User: The target is large ribosomal subunit protein uL18.

Target sequence: MRSSKLRFETRKARVRSKISKVSNRIRLSIFKSGKHIYAQVIDDKQSITIASASTLDKEIRQLKKSSCNVGTATKVGELIGERASLKGVQEVVFDKGGYKYHGVVKALADAARKKINF

Starting binder: SEKRRRVIEELLEAARNIYEIVKDKDKLSKKDTREIDELVEKYMDAIEEDSEVGRALMNIIHRFGSGNKKAFRKGLKNLEELIEDLEEELEELQ

Predicted complex (target, then binder):
Amino acid sequence: MRSSKLRFETRKARVRSKISKVSNRIRLSIFKSGKHIYAQVIDDKQSITIASASTLDKEIRQLKKSSCNVGTATKVGELIGERASLKGVQEVVFDKGGYKYHGVVKALADAARKKINF
Amino acid sequence: SEKRRRVIEELLEAARNIYEIVKDKDKLSKKDTREIDELVEKYMDAIEEDSEVGRALMNIIHRFGSGNKKAFRKGLKNLEELIEDLEEELEELQ
């Protein structure tokens, strides 16, 4: 019970480490629900999230309704690319999962490519 | 403060309700996804107000939606830890 705050802070600290040394293990992952699109840049070896963005972010929610469309997906892509780049991530493996590469998935990826390579 | 306590109570309620949807599963159905979307919408103001906890919850939801059983199990562990963290903070605020 007493370790909860320490785990939260440790989780944050792990996100900042080792990015430049293992960049080829860094994955851009997406999840699309009915109303939202989520993106994470993940270090799979350490199982930590380096950066994340979604239609629930304040920058996106305030500009448009939180919904999954090409416009909001573009904004999510811009945001995840910027956030990942600020963390020193230059190159990722794109993991679109079972989604087809078009529509909101493509819009997100194209926007993210402005800042990170894949 | 009273505002902080209400935000934590709402985030805890959101996390607990999501846990009840996912606790005995290894993937999300379409129904599960709709229920999670409804919970996210219901508690959106709290999620936005505490951006660190809100982002942690959003990352957990992403893990559940990944279609990967390992990620799902990690999401469950992270959600349990988040619930414990929120319960502990709420107790300190009382």

Advisor: Every structure and outcome here is a computed prediction, not a measurement.

User: What does tyrosine in place of Asp85, in the binder's helix 4, do?

Advisor: The variant is predicted to bind far worse, so the starting binder remains the template, the best design so far. Asp85 only grazes target Ser4 and Arg11, yet with tyrosine the binder cannot be placed reliably. Such light contacts hardly explain the loss.

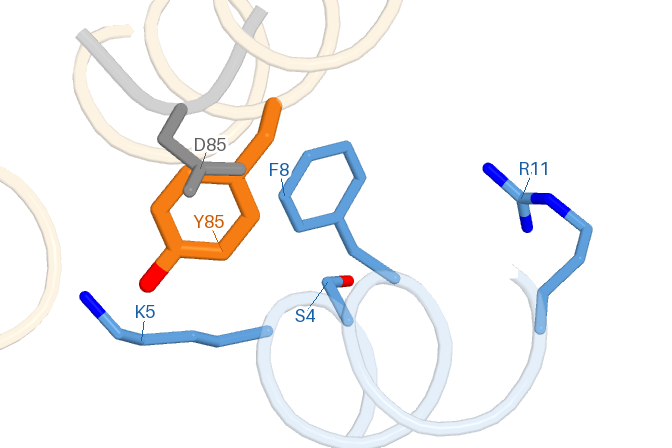
Tyrosine in place of Asp85 near target Ser4 and Arg11, with the old side chain gray, the new one orange and target residues blue. In every panel, a dashed line is a polar contact in that particular model; the description keeps to bonds found in a majority of the models.

User: And tryptophan in place of Glu88, on the same helix?

Advisor: Predicted binding is worse, and the edit is dropped. Glutamate's hydrogen bond to target Ser4 gives way to ring packing, apparently a poor trade even though binder Asn59 gains a hydrogen bond to target Gln40.

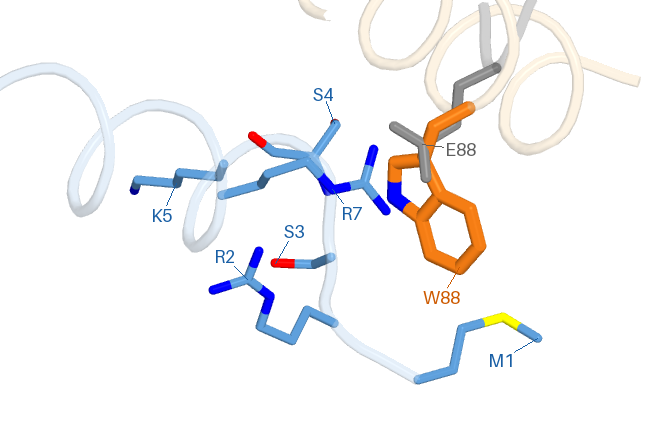
Tryptophan in place of Glu88, with target Ser4 and Arg7.

User: What about asparagine in place of Arg63 in helix 3, with tryptophan in place of Glu89 in helix 4?

Advisor: This pair is predicted to bind far better and becomes the template. Arg63 only brushes the target, whereas the shorter Asn63 hydrogen-bonds to target Gln40. Binder Arg55 also gains a hydrogen bond to target Ser52. Position 89 makes no lasting contact either way, but this round cannot separate the two edits.

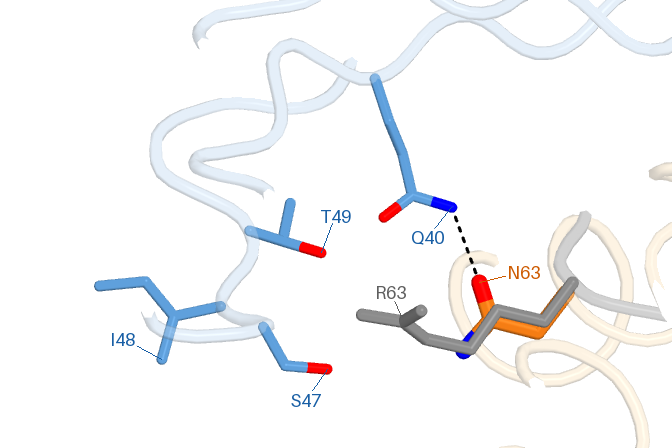
Asparagine in place of Arg63, with target Gln40, Ser47, Ile48 and Thr49.

User: How about tryptophan in place of Thr33 in helix 2, plus glutamate in place of Arg55 in helix 3?

Advisor: The pair is predicted to bind far worse and is discarded. In the template, Thr33 rests against target Ser33, while Arg55 hydrogen-bonds to target Ser52 and forms a salt bridge with target Asp57. The variant has no dependable pose. Tryptophan's bulk or repulsion between glutamate and Asp57 could be responsible.

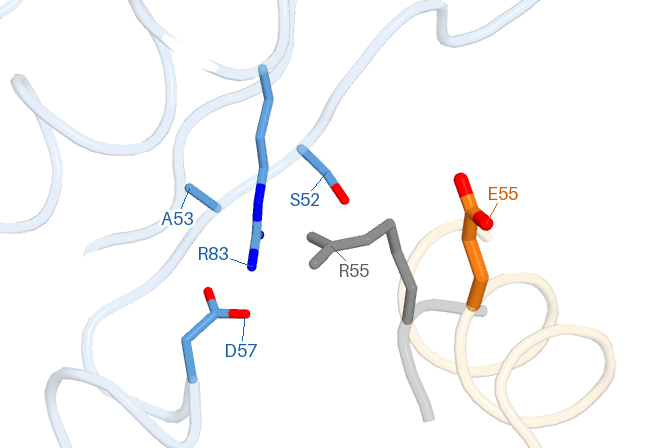
Glutamate in place of Arg55, with target Ser52, Asp57 and Arg83.

User: What follows from glutamate in place of Ser51, in helix 3?

Advisor: It is predicted to bind better, and the template takes it on. Neither residue holds a steady target contact, so the benefit may be indirect. Elsewhere, binder Val40 now meets target His36 and binder Glu52 meets target Phe8, although binder Arg4 nears the similarly charged target Lys5.

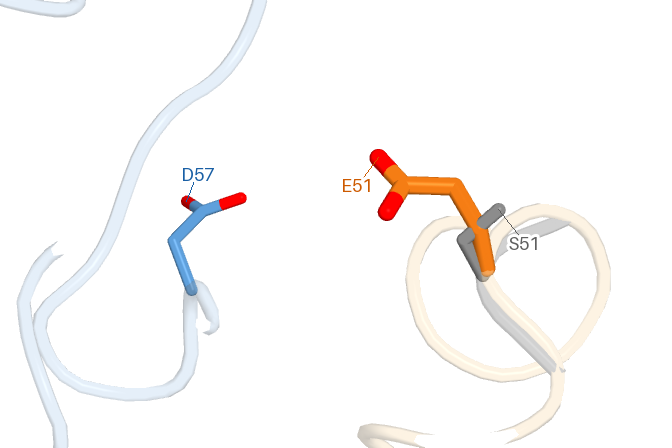
Glutamate in place of Ser51 with target Asp57, the old binder overlaid on the new pose.

User: Back in helix 4, what about tryptophan in place of Asp85 and aspartate in place of Glu88?

Advisor: Predicted binding is far worse, so the template stands. In it, Asp85 forms salt bridges with target Arg7 and Arg11, and Glu88 with target Arg7. The variant finds no convincing placement, perhaps because removing one acid and shortening the other disrupts that pairing.

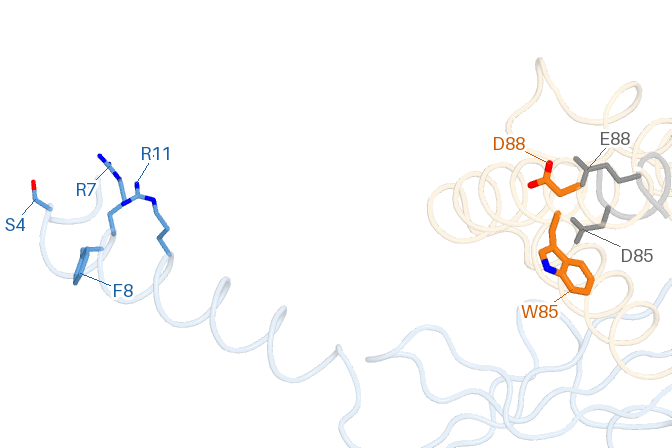
Tryptophan in place of Asp85 and aspartate in place of Glu88, with target Arg7 and Arg11.

User: And glutamine in place of His62, in helix 3?

Advisor: This is predicted to bind far worse, and histidine stays. It hydrogen-bonds to target Ser29 and Gln40 while nestling against strand residues including Ile30, Phe31, Tyr38 and Ala39. With glutamine the pose becomes uncertain, suggesting that a flexible amide substitutes poorly for the flat polar ring.

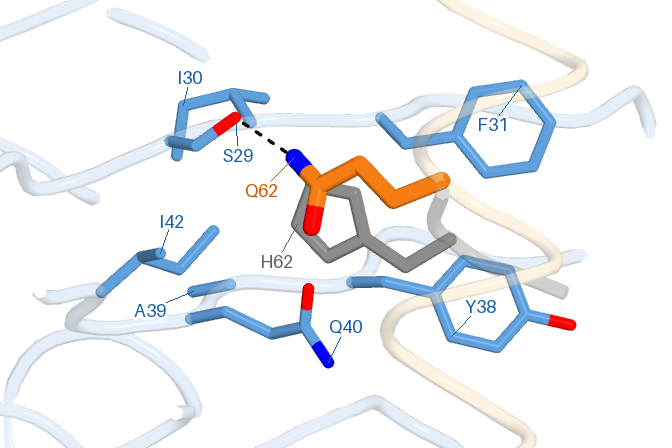
Glutamine in place of His62, with target Ser29, Phe31, Tyr38 and Gln40.

User: What about serine in place of Asn59, a turn away?

Advisor: It is predicted to bind far worse and is set aside. Asn59 lies against target Gln40, hydrogen-bonds to it through the backbone, and also bonds to target Ser52. Serine may be too short to span these residues, and no reliable pose emerges.

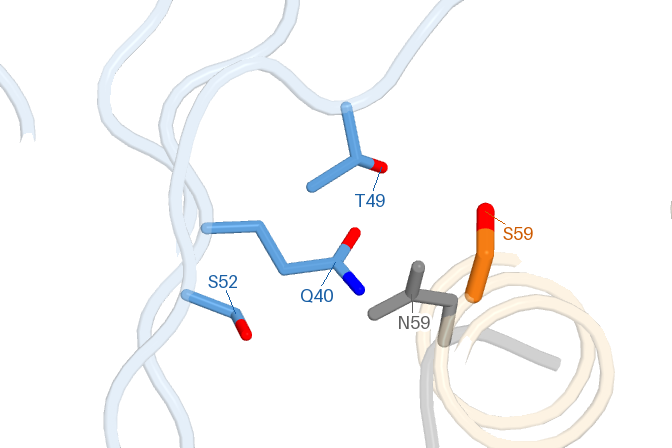
Serine in place of Asn59, with target Gln40, Thr49 and Ser52.

User: Next door, what does glycine in place of Met58 do?

Advisor: The variant is predicted to bind better and becomes the template. Methionine presses against target Tyr38 and Leu56, which glycine scarcely reaches. Binder Ile47 now meets Leu56, while binder Glu48 loses target Lys58 and binder Glu52 loses target Phe8 and Lys12. Removing the side chain may let the helices settle differently around Leu56.

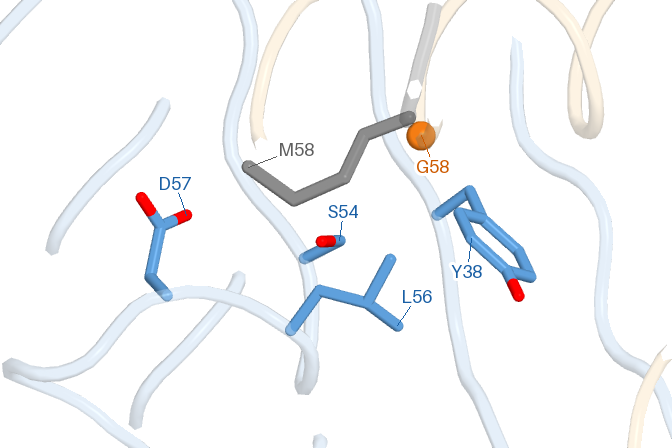
Glycine in place of Met58, with target Tyr38 and Leu56.

User: And valine in place of Gly65, further along helix 3?

Advisor: Predicted binding is far worse, so glycine is kept. Valine packs against target Phe31, which glycine only skims, but binder Thr33 moves from target Ser33 to Phe31, binder Ile47 loses target Leu56, and binder Asn59 rearranges its contacts. The added bulk seems to disturb the wider fit.

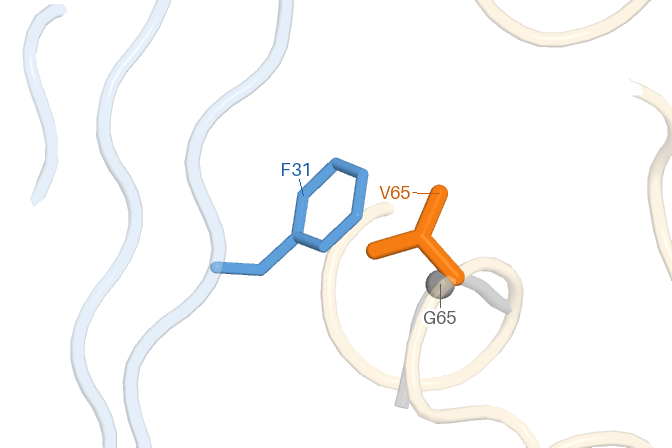
Valine in place of Gly65 with target Phe31, the old binder overlaid on the new pose.

User: How does lysine in place of Arg55 fare?

Advisor: Predicted binding is about the same, and the template keeps arginine. Lysine loses the salt bridge to target Asp57 and remains near the positive target Arg83, so that bridge appears dispensable.

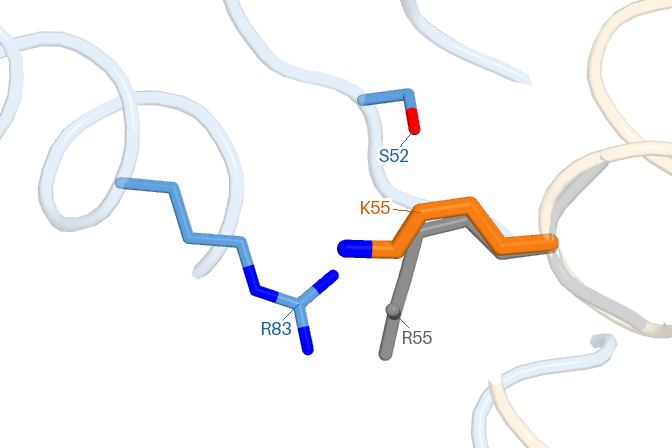
Lysine in place of Arg55 with target Ser52 and Arg83, the old binder overlaid on the new pose.

User: What about tyrosine in place of Asp37 in helix 2, with isoleucine in place of Gly65?

Advisor: Together they are predicted to bind far worse, and neither is kept. Asp37 hydrogen-bonds to target Ser33 and the backbone of Gly34 and Lys35 in the same loop, while Gly65 sits lightly by target Phe31. The variant lacks a trustworthy pose. Lost loop bonds, crowding at Phe31 or both could explain that.

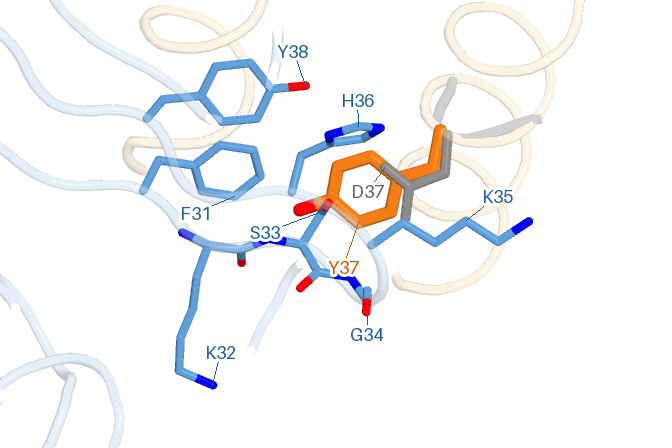
Tyrosine in place of Asp37 with target Ser33, Gly34 and Lys35, the variant overlaid on the template's pose.

User: And tyrosine in place of Met44 in helix 2, with glutamine in place of His62?

Advisor: This variant is predicted to bind worse, leaving the template unchanged. Met44 touches target Arg61; tyrosine adds target His36 and Leu56, plus a hydrogen bond to the target's Thr55 backbone. Gln62 retains many of histidine's contacts but loses target Ile30. Tyrosine may cushion the loss seen with glutamine alone, though the template has also changed since that round.

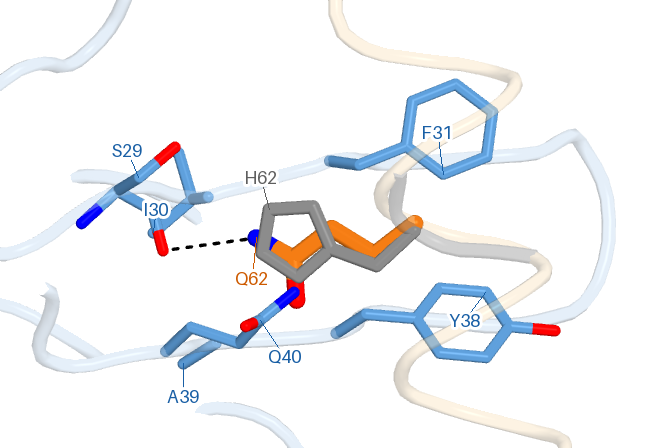
Glutamine in place of His62 with target Ser29, Ile30 and Gln40, the old binder overlaid on the new pose.

User: What about valine in place of Thr33 and tyrosine in place of Glu48, both in helix 2?

Advisor: The prediction is essentially unchanged, and the template stays. Valine keeps the contact with target Ser33 and adds Phe31. Tyrosine exchanges the salt bridge to target Arg61 for packing along that loop, at Leu56, Asp57, Lys58 and Arg61. Gains and losses may cancel.

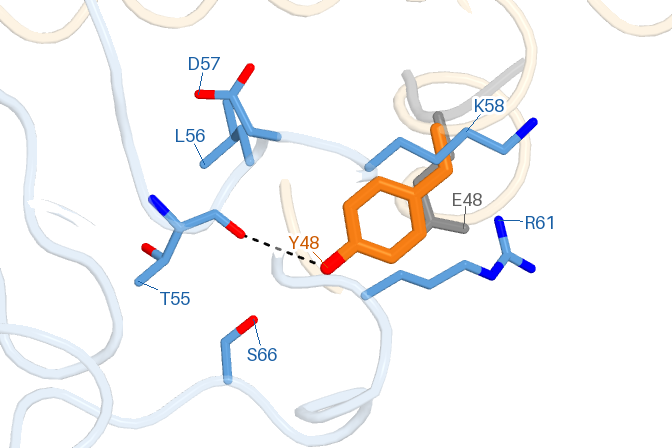
Tyrosine in place of Glu48, with target Leu56, Asp57, Lys58 and Arg61.

User: And glutamine in place of Arg55?

Advisor: It is predicted to bind about equally well and is not adopted. A hydrogen bond to target Ser52 replaces the bridge to Asp57, and the like-charge pairing with target Arg83 disappears, plausibly an even exchange. Binder Glu52 also regains target Phe8 and Lys12.

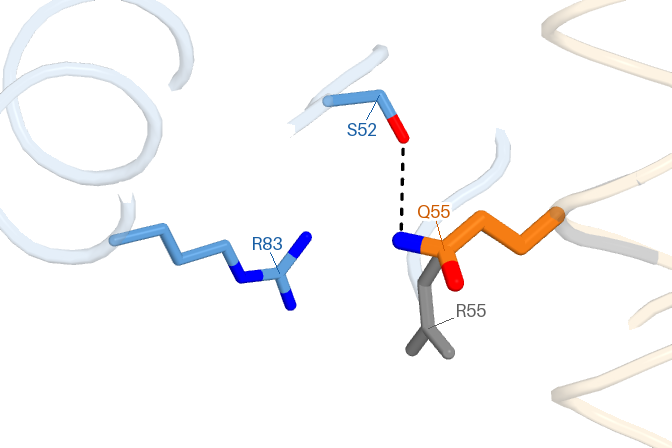
Glutamine in place of Arg55 with target Ser52 and Arg83, the old binder overlaid on the new pose.

User: What about isoleucine in place of Gly54 in helix 3, with lysine in place of Arg55?

Advisor: Predicted binding is worse, so both are dropped. Isoleucine presses on target Leu56, which glycine only grazes, and lysine loses the bridge to target Asp57. The binder shifts, and its Val40 and Ile47 lose Leu56. Since lysine alone changes little, isoleucine's bulk is the likely cause.

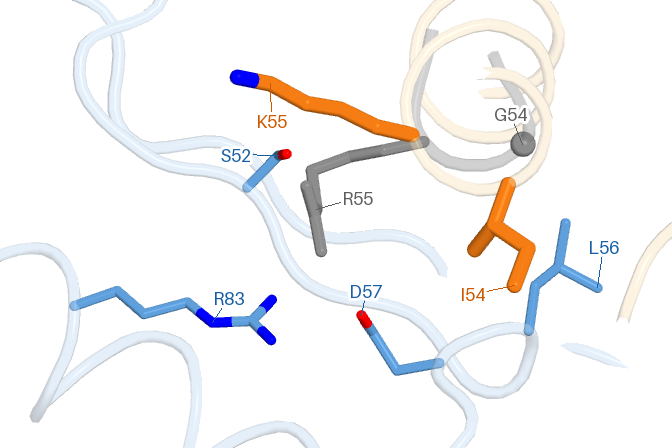
Isoleucine in place of Gly54 and lysine in place of Arg55, with target Ser52, Leu56 and Asp57.

User: How does glutamine in place of Asn59 do?

Advisor: Predicted binding holds level, and asparagine stays. Glutamine still lies against target Gln40 and hydrogen-bonds to target Ser52, though the backbone bond to Gln40 goes. Binder Glu52 and Glu88 gain salt bridges to target Lys12 and Arg7, respectively. Either amide seems to offer the reach serine lacks.

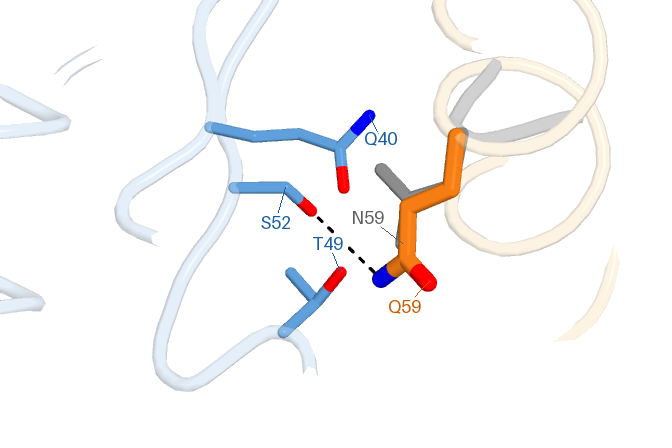
Glutamine in place of Asn59 with target Gln40 and Ser52, the old binder overlaid on the new pose.

User: Which design ranks best overall?

Advisor: The template carrying Glu51, Gly58, Asn63 and Trp89, which is predicted to bind far better than the start, with a confidently modelled interface.

Its sequence: SEKRRRVIEELLEAARNIYEIVKDKDKLSKKDTREIDELVEKYMDAIEEDEEVGRALGNIIHNFGSGNKKAFRKGLKNLEELIEDLEEWLEELQ

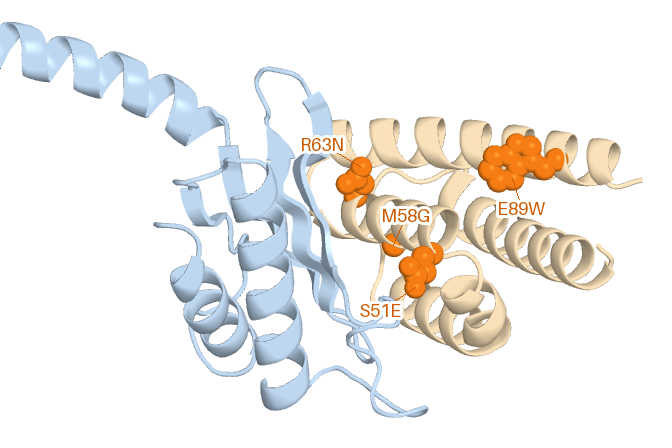
The whole complex, with the target pale blue, the binder pale orange and side chains that differ from the start as orange spheres.

User: What does this target want from a binder?

Advisor: The predictions favor polar groups on helix 3 fitted to the target's strands: histidine at 62 against Ser29, Tyr38 and Gln40, and an amide at 59 reaching Ser52. Binder Asn63 adds a bond to Gln40, though its benefit is seen only alongside Trp89. On helix 2, Asp37 and Glu41 hydrogen-bond to the target loop from Ser33 to His36, nonpolar Val40 and Ile47 cover target Leu56, and Met44 and Glu48 meet target Arg61, although none is tested alone.

Binder position 55 accepts arginine, lysine or glutamine. The predictions also favor glutamate at 51, the original acids at 85 and 88 despite their inconsistent contacts, and glycine at 54, 58 and 65. They disfavor bulk at those glycines, serine at 59 and glutamine at 62.